A minibinder for NADH-quinone oxidoreductase subunit C

The target was NADH-quinone oxidoreductase subunit C from a Deltaproteobacteria bacterium.

Target sequence: MAETQTPVDRLKSKFPASILEVTTFRDEVTVIVAKKDILEICRFLYSDPDLQYQFLTDLCGLDFLPEPPRFGIVYLLYSMRNNQRLRLKARVAEGESISSVESVWKAANWLEREAYDLFGIPFDHHPDLRRILLWDGYEGHPMRKDYPVEGPDFDKPFVPEV

Starting binder sequence: NKKVETFKRRFFKVFGKNMKIPNKLQKELMKEIAKKKKELGADDSEEGIEKVMKAVDIQILNDYLALALVLERGLEFSKKWVKKNQ

All structures here were computed, so every effect on binding is a prediction rather than a measurement.

The first trial, G74I in the binder's third helix, was predicted to destabilize the complex severely. Gly74 had only grazed target Leu133, and with isoleucine there the binder could not be placed reliably. A branched side chain probably needed more room than this spot offered. The starting design remained the parent, the best design so far and the basis for the next mutation.

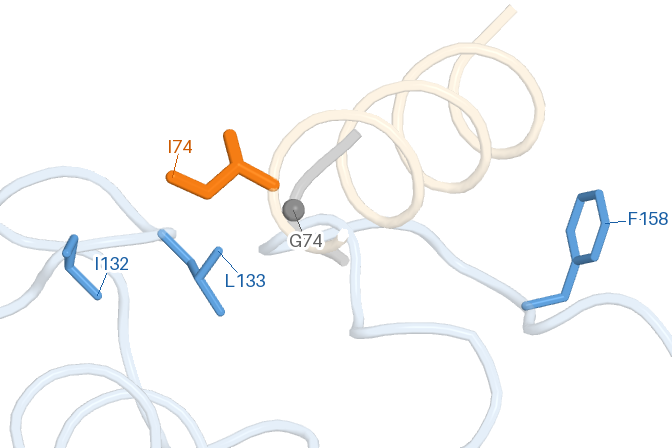
G74I beside target Ile132, Leu133 and Phe158, with the old side chain in gray, the new one in orange and target residues in blue. Each close-up shows one of several predicted models, with close polar atoms joined by dashes; the description keeps to bonds found in a majority of the models.

With R73I, computed binding went down, and the mutation was dropped. Arg73, in the third helix, had formed salt bridges with target Asp58 and Glu114, whereas isoleucine merely brushed Glu114. The binder shifted, gaining a contact with target Trp110 but losing packing at target Pro160 and Phe154. A short hydrocarbon was apparently a poor partner for this acidic patch.

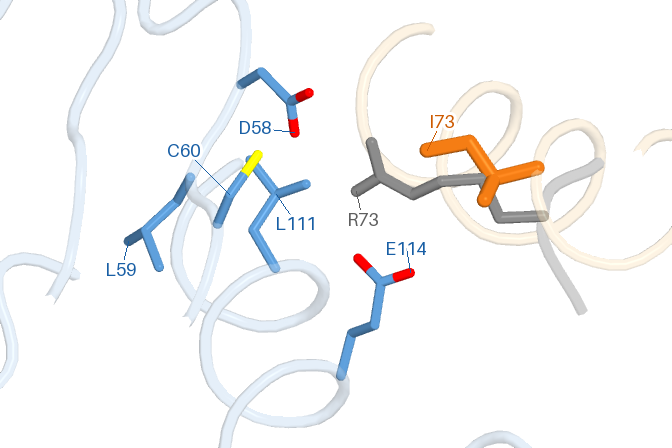
R73I with target Asp58, Leu59, Cys60, Leu111 and Glu114.

R10N, in the first helix, was predicted to be tolerated, without an advantage that would change the parent. Arg10 had rested against target Val159, while asparagine found no lasting partner. The binder moved, and its Val14 left target Pro160, suggesting that these contacts contributed little.

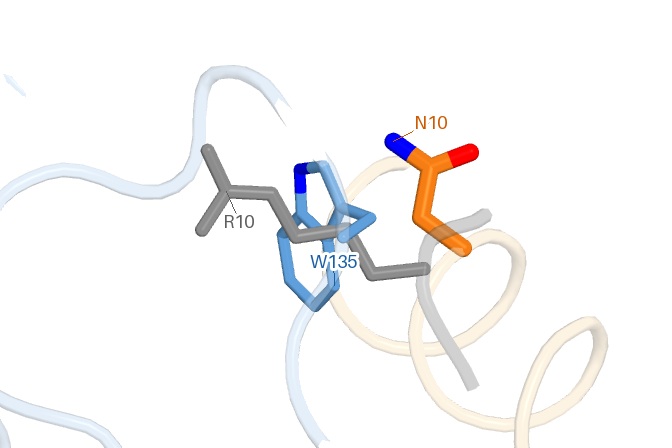
R10N near target Trp135, with the old binder superimposed on the new pose.

R73G came out far behind in the prediction and was discarded. Glycine removed the side chain that had bridged target Asp58 and Glu114, and no dependable binding arrangement emerged. Together with the isoleucine result, this pointed to a need for arginine's charge and reach. Glycine may also have loosened the helix, which would account for the larger penalty.

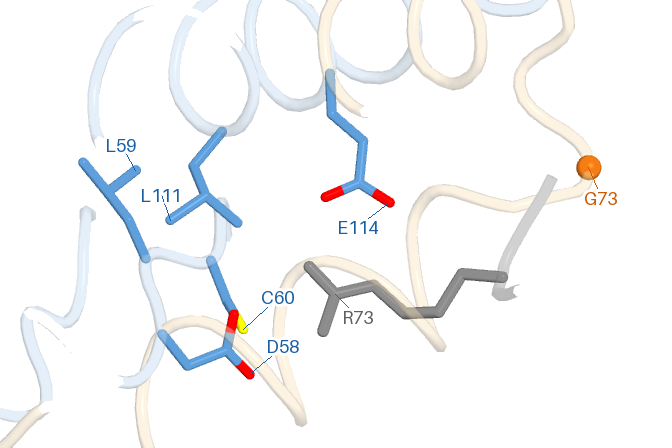
R73G laid onto the parent's pose, with target Asp58, Leu111 and Glu114.

The predicted effect of V70Y was strongly negative, so valine stayed. From the third helix, Val70 had nestled among target Trp110, Leu111, Glu114 and Ile132. The tyrosine variant had no convincing placement, most likely because a pocket suited to a small aliphatic group could not hold an aromatic ring.

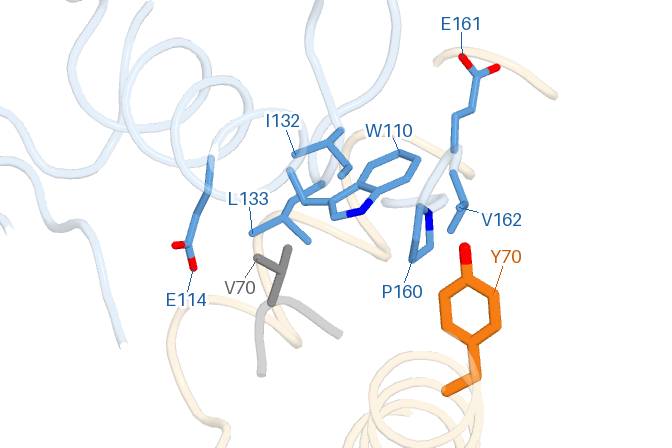
V70Y laid onto the parent's pose, with target residues including Trp110, Glu114, Ile132 and Leu133.

D63N, also in the third helix, was predicted to be highly damaging and was not kept. Asp63 had lain against target Lys106 and hydrogen-bonded to target Trp110, but the variant's position on the target was uncertain. Asparagine is nearly the same size, so the missing charge was the likely cause: a carboxylate accepts a hydrogen bond well from tryptophan and complements a nearby lysine.

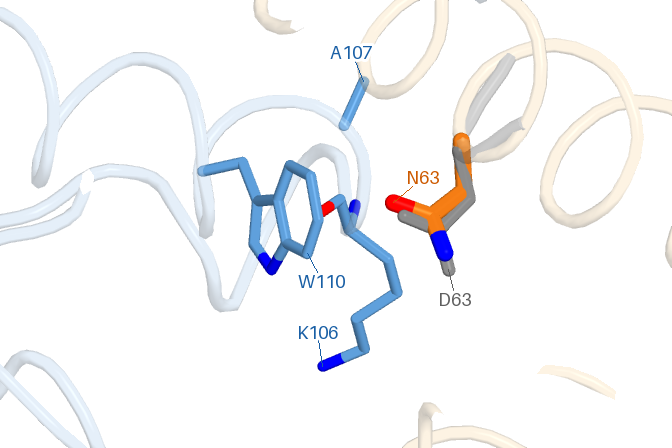
D63N with target Lys106, Ala107 and Trp110.

K3G and E72M, made together, were predicted to stabilize the complex, and this variant became the parent. Neither position 3 in the first helix nor position 72 in the third held a persistent target contact, before or after. Elsewhere, binder Leu25 came against target Trp110, while binder Val14 lost target Pro160. These contacts did not clearly explain the gain, and neither mutation could be credited alone.

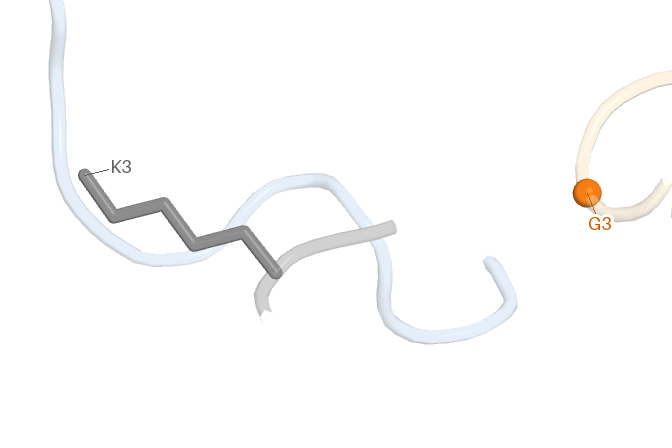
K3G with the old binder superimposed on the new pose and no target residue near enough to draw.

Combining I58Y with V70K sent computed binding sharply down, and both were rejected. In the parent's third helix, Ile58 had touched target Gln54 and Phe55, while Val70 had sat among target Trp110, Leu111, Glu114, Ile132 and Leu133. The variant could not be positioned with confidence. Burying a long, charged lysine in that largely nonpolar pocket was a plausible cause, although Tyr58 may have contributed.

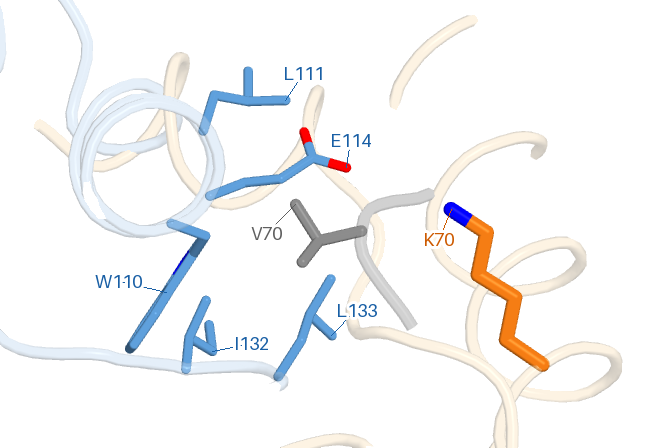
V70K laid onto the parent's pose, with target Trp110, Leu111, Glu114, Ile132 and Leu133.

L25Y came out behind in the prediction, and leucine was retained. Both side chains reached from the first helix to target Trp110, and the variant even added a contact between binder Leu61 and target Phe55. The contacts therefore left the loss unexplained, though the larger, more polar tyrosine may have fitted the tryptophan less well.

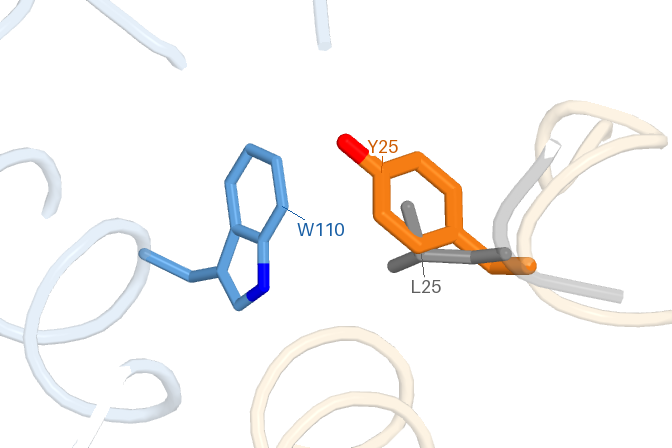
L25Y beside target Trp110.

I58P was predicted to stabilize the complex greatly and was carried forward. Proline met target Gln54 and Phe55, as isoleucine had, but the binder settled differently. In its first helix, Thr6 and Phe7 gained contact with target Phe154, and Phe11 with target Leu133. In exchange, binder Pro22 left target Val162 and binder Val70 left target Leu133. Proline restricts the backbone and is often accommodated near the start of a helix, so it may have adjusted the third helix in a way that seated the first more favorably.

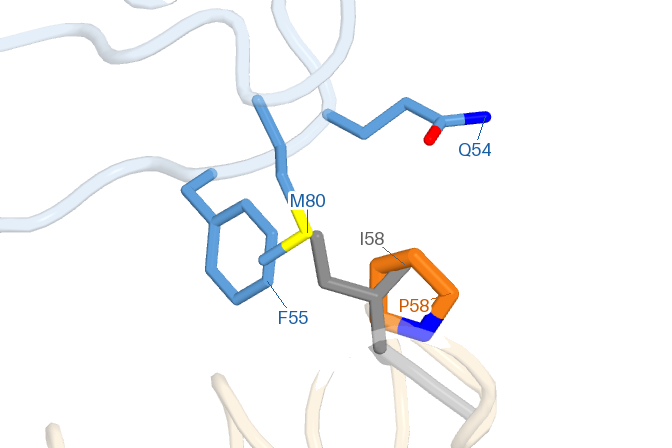
I58P with target Gln54, Phe55 and Met80.

For the first-helix pair T6V and F7I, the predicted effect was negative, leaving the parent unchanged. Thr6 had touched target Phe154, and Phe7 had lain among target Leu134, Trp135, Tyr138 and Phe154. Neither replacement kept a lasting contact. As the binder shifted, its Val70 regained target Leu133, but its Phe11 lost that residue and its Asn85 lost a hydrogen bond to the backbone of target Gly151. Removing a ring from an aromatic cluster seemed the likelier cause, but the trial did not separate the mutations.

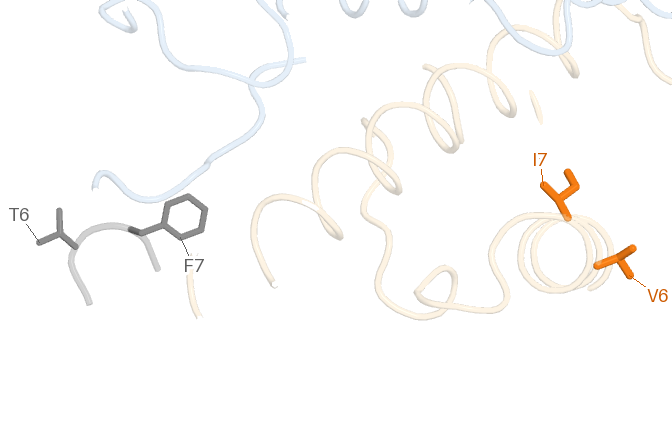
T6V and F7I with the old binder superimposed on the new pose and no target residue near enough to draw.

S78A with K84R left computed binding about level, and neither was adopted. Both lay late in the third helix, where neither serine nor alanine at position 78 engaged the target steadily. Lys84 had leaned on target Val149 and hydrogen-bonded to its backbone, whereas arginine made only glancing contact. That hydrogen bond appeared dispensable.

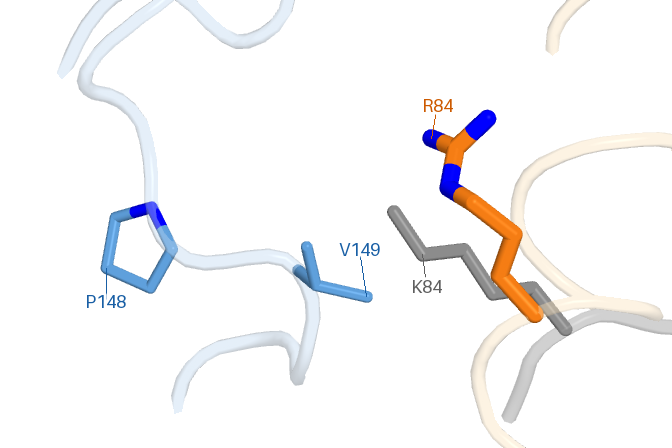
K84R beside target Pro148 and Val149.

V14L was predicted to be damaging and was set aside. Val14, in the first helix, had fitted against target Trp135, but leucine held no stable contact and the binder shifted. Binder Thr6 lost target Phe154, binder Arg10 lost target Trp135, and binder Asn18 lost its hydrogen bond to the backbone of target Ile132, although binder Val70 regained target Leu133. The longer side chain probably pushed this face of the helix out of position.

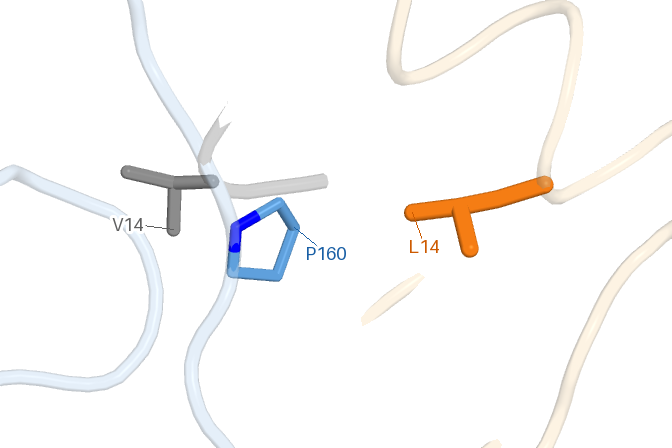
V14L near target Pro160, with the old binder superimposed on the new pose.

R10N and K84R together came out roughly even in the prediction, so the parent stood. Asn10 lay against target Trp135 as arginine had, suggesting that this contact needed no positive charge. Arg84 only skimmed target Val149 and Glu150, without lysine's backbone hydrogen bond, and binder Asn85 lost its bond to target Gly151. Polar contacts at the binder's C-terminal end again seemed to matter little.

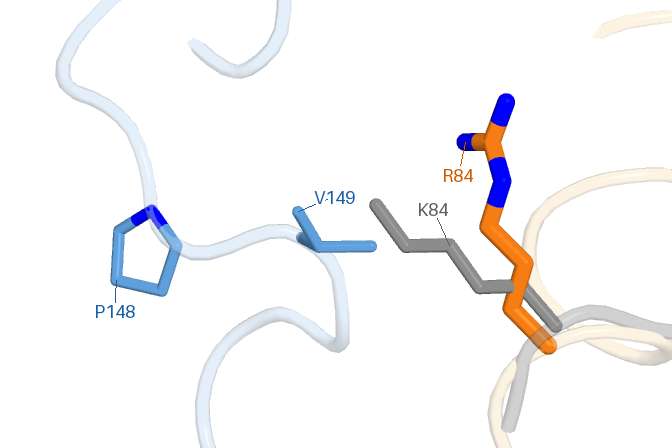
K84R with target Pro148 and Val149.

P22L was predicted to be advantageous and gave the next parent. Neither residue at this first-helix position made sustained contact with the target, but binder Val14 and Val70 both gained packing against target Leu133. The benefit was presumably indirect. Leucine restores the backbone NH that proline lacks, and a more regular helix may have presented the contacting side chains better.

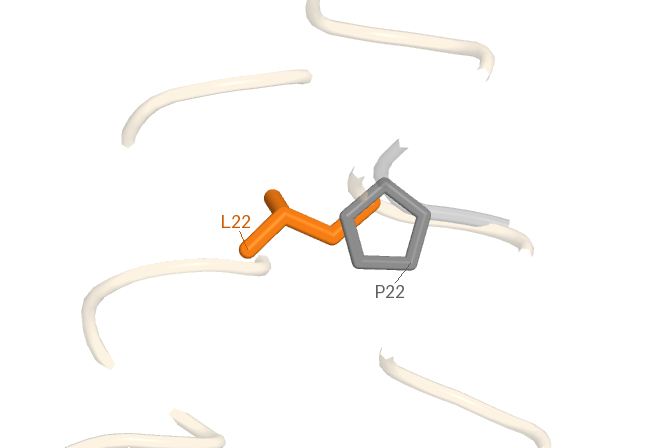
P22L, with no target residue close enough to be shown.

The pair I21L and L61I was predicted to be tolerated, but brought no gain and was not retained. Position 21 in the first helix still met target Trp110, and position 61 in the third still met target Phe55. Binder Phe7 lost target Phe154, and binder Asp63 lost its packing against target Lys106. The aromatic surfaces of Trp110 and Phe55 seemed to accept either aliphatic isomer at these positions.

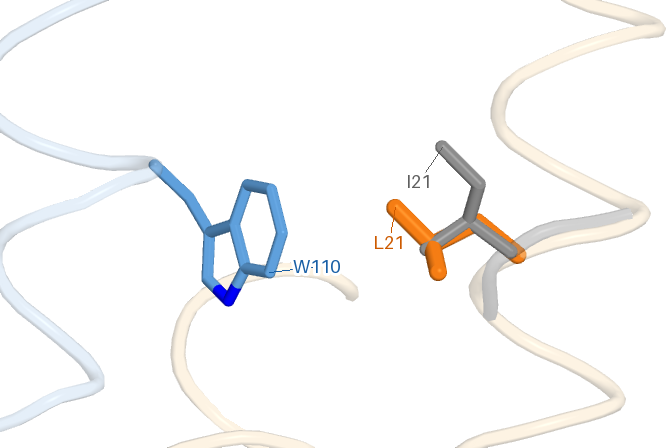
I21L beside target Trp110.

Computed binding hardly moved with Q59V, and the parent kept glutamine. From the third helix, Gln59 had hydrogen-bonded to target Tyr46 and to the backbone of target Val104 and Lys106. Valine preserved only the packing against Lys106. Binder Asp63 gained packing against target Trp110, while binder Phe7 and Asn62 lost theirs against target Leu134 and Leu56, respectively. The glutamine's hydrogen bonds may have done little more than repay the cost of taking its amide out of water.

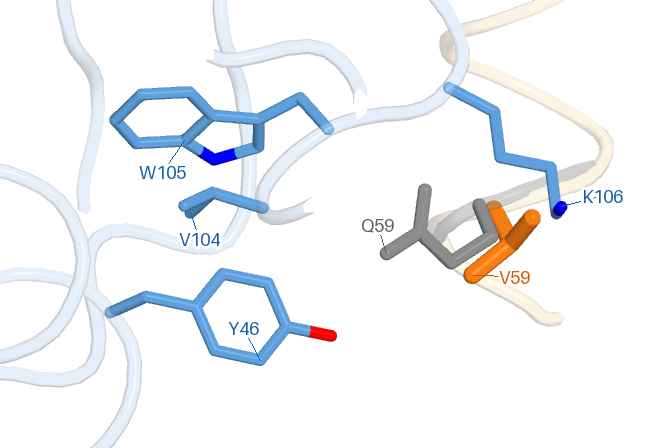
Q59V with target Tyr46, Val104, Trp105 and Lys106.

M72D and W81Y, both in the third helix, had a roughly neutral predicted effect and were not taken forward. Position 72 still had no regular target partner. Tyr81 kept tryptophan's contact with target Phe154 but not its hydrogen bond to target Tyr138, and binder Phe7 lost target Leu134. Unless the mutations offset each other, an aromatic ring sufficed at position 81 and a negative charge was acceptable at position 72.

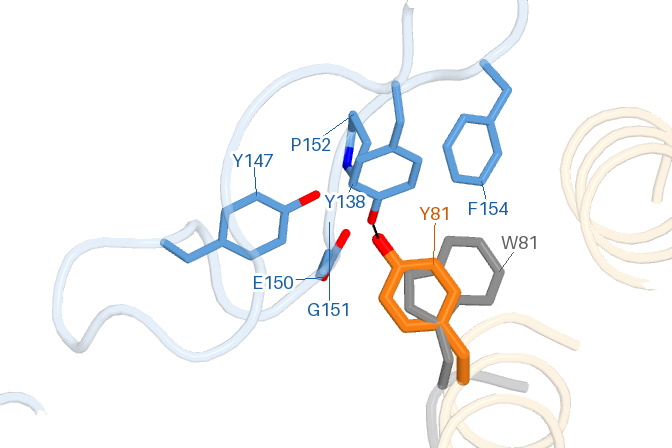
W81Y with target residues including Tyr138, Tyr147, Pro152 and Phe154.

The best design overall carried K3G, P22L, I58P and E72M, and came out far ahead of the starting binder in the prediction.

Final binder sequence: NKGVETFKRRFFKVFGKNMKILNKLQKELMKEIAKKKKELGADDSEEGIEKVMKAVDPQILNDYLALALVLMRGLEFSKKWVKKNQ

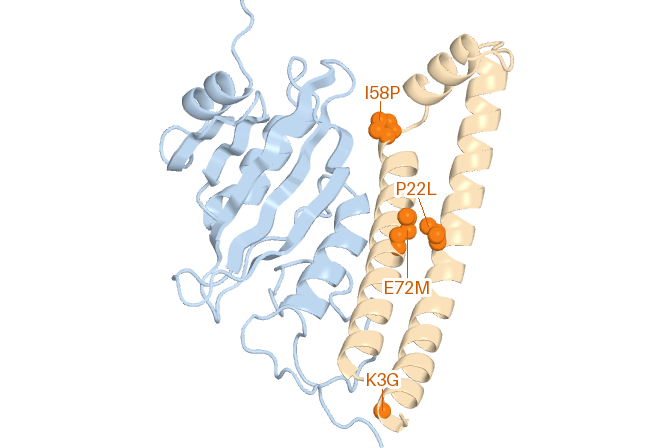
The whole final complex, with the target in pale blue, the binder in pale orange and side chains that differ from the start as orange spheres.

Against this target, the predictions favored a binder whose third helix matched the surface in both charge and size. They called for arginine at position 73 against target Asp58 and Glu114, aspartate at 63 beside target Lys106 and Trp110, a compact valine at 70 in the pocket around target Trp110, Leu111 and Ile132, and glycine at 74. Removing either charge, or adding bulk at 70 or 74, was predicted to be damaging. Binder Asn62, Ala66, Leu67, Leu69 and Phe77 also lined the interface but were never varied.

In the binder's first helix, the predictions favored Phe7, with Thr6 beside it, at the patch around target Trp135 and Phe154. They also preferred valine to leucine at 14, against target Leu133 and Trp135, and leucine to tyrosine at 25, against target Trp110. Proline at 58 and leucine at 22 each raised computed binding, probably through backbone shape, since neither gained a target partner of its own. Binder positions 10, 21, 59, 61, 72, 78, 81 and 84 accepted the substitutions tried, even where hydrogen bonds were lost. The predictions thus favored preserving the charged anchors, avoiding larger side chains at snug sites, and choosing a backbone that seated the first and third helices on the target together.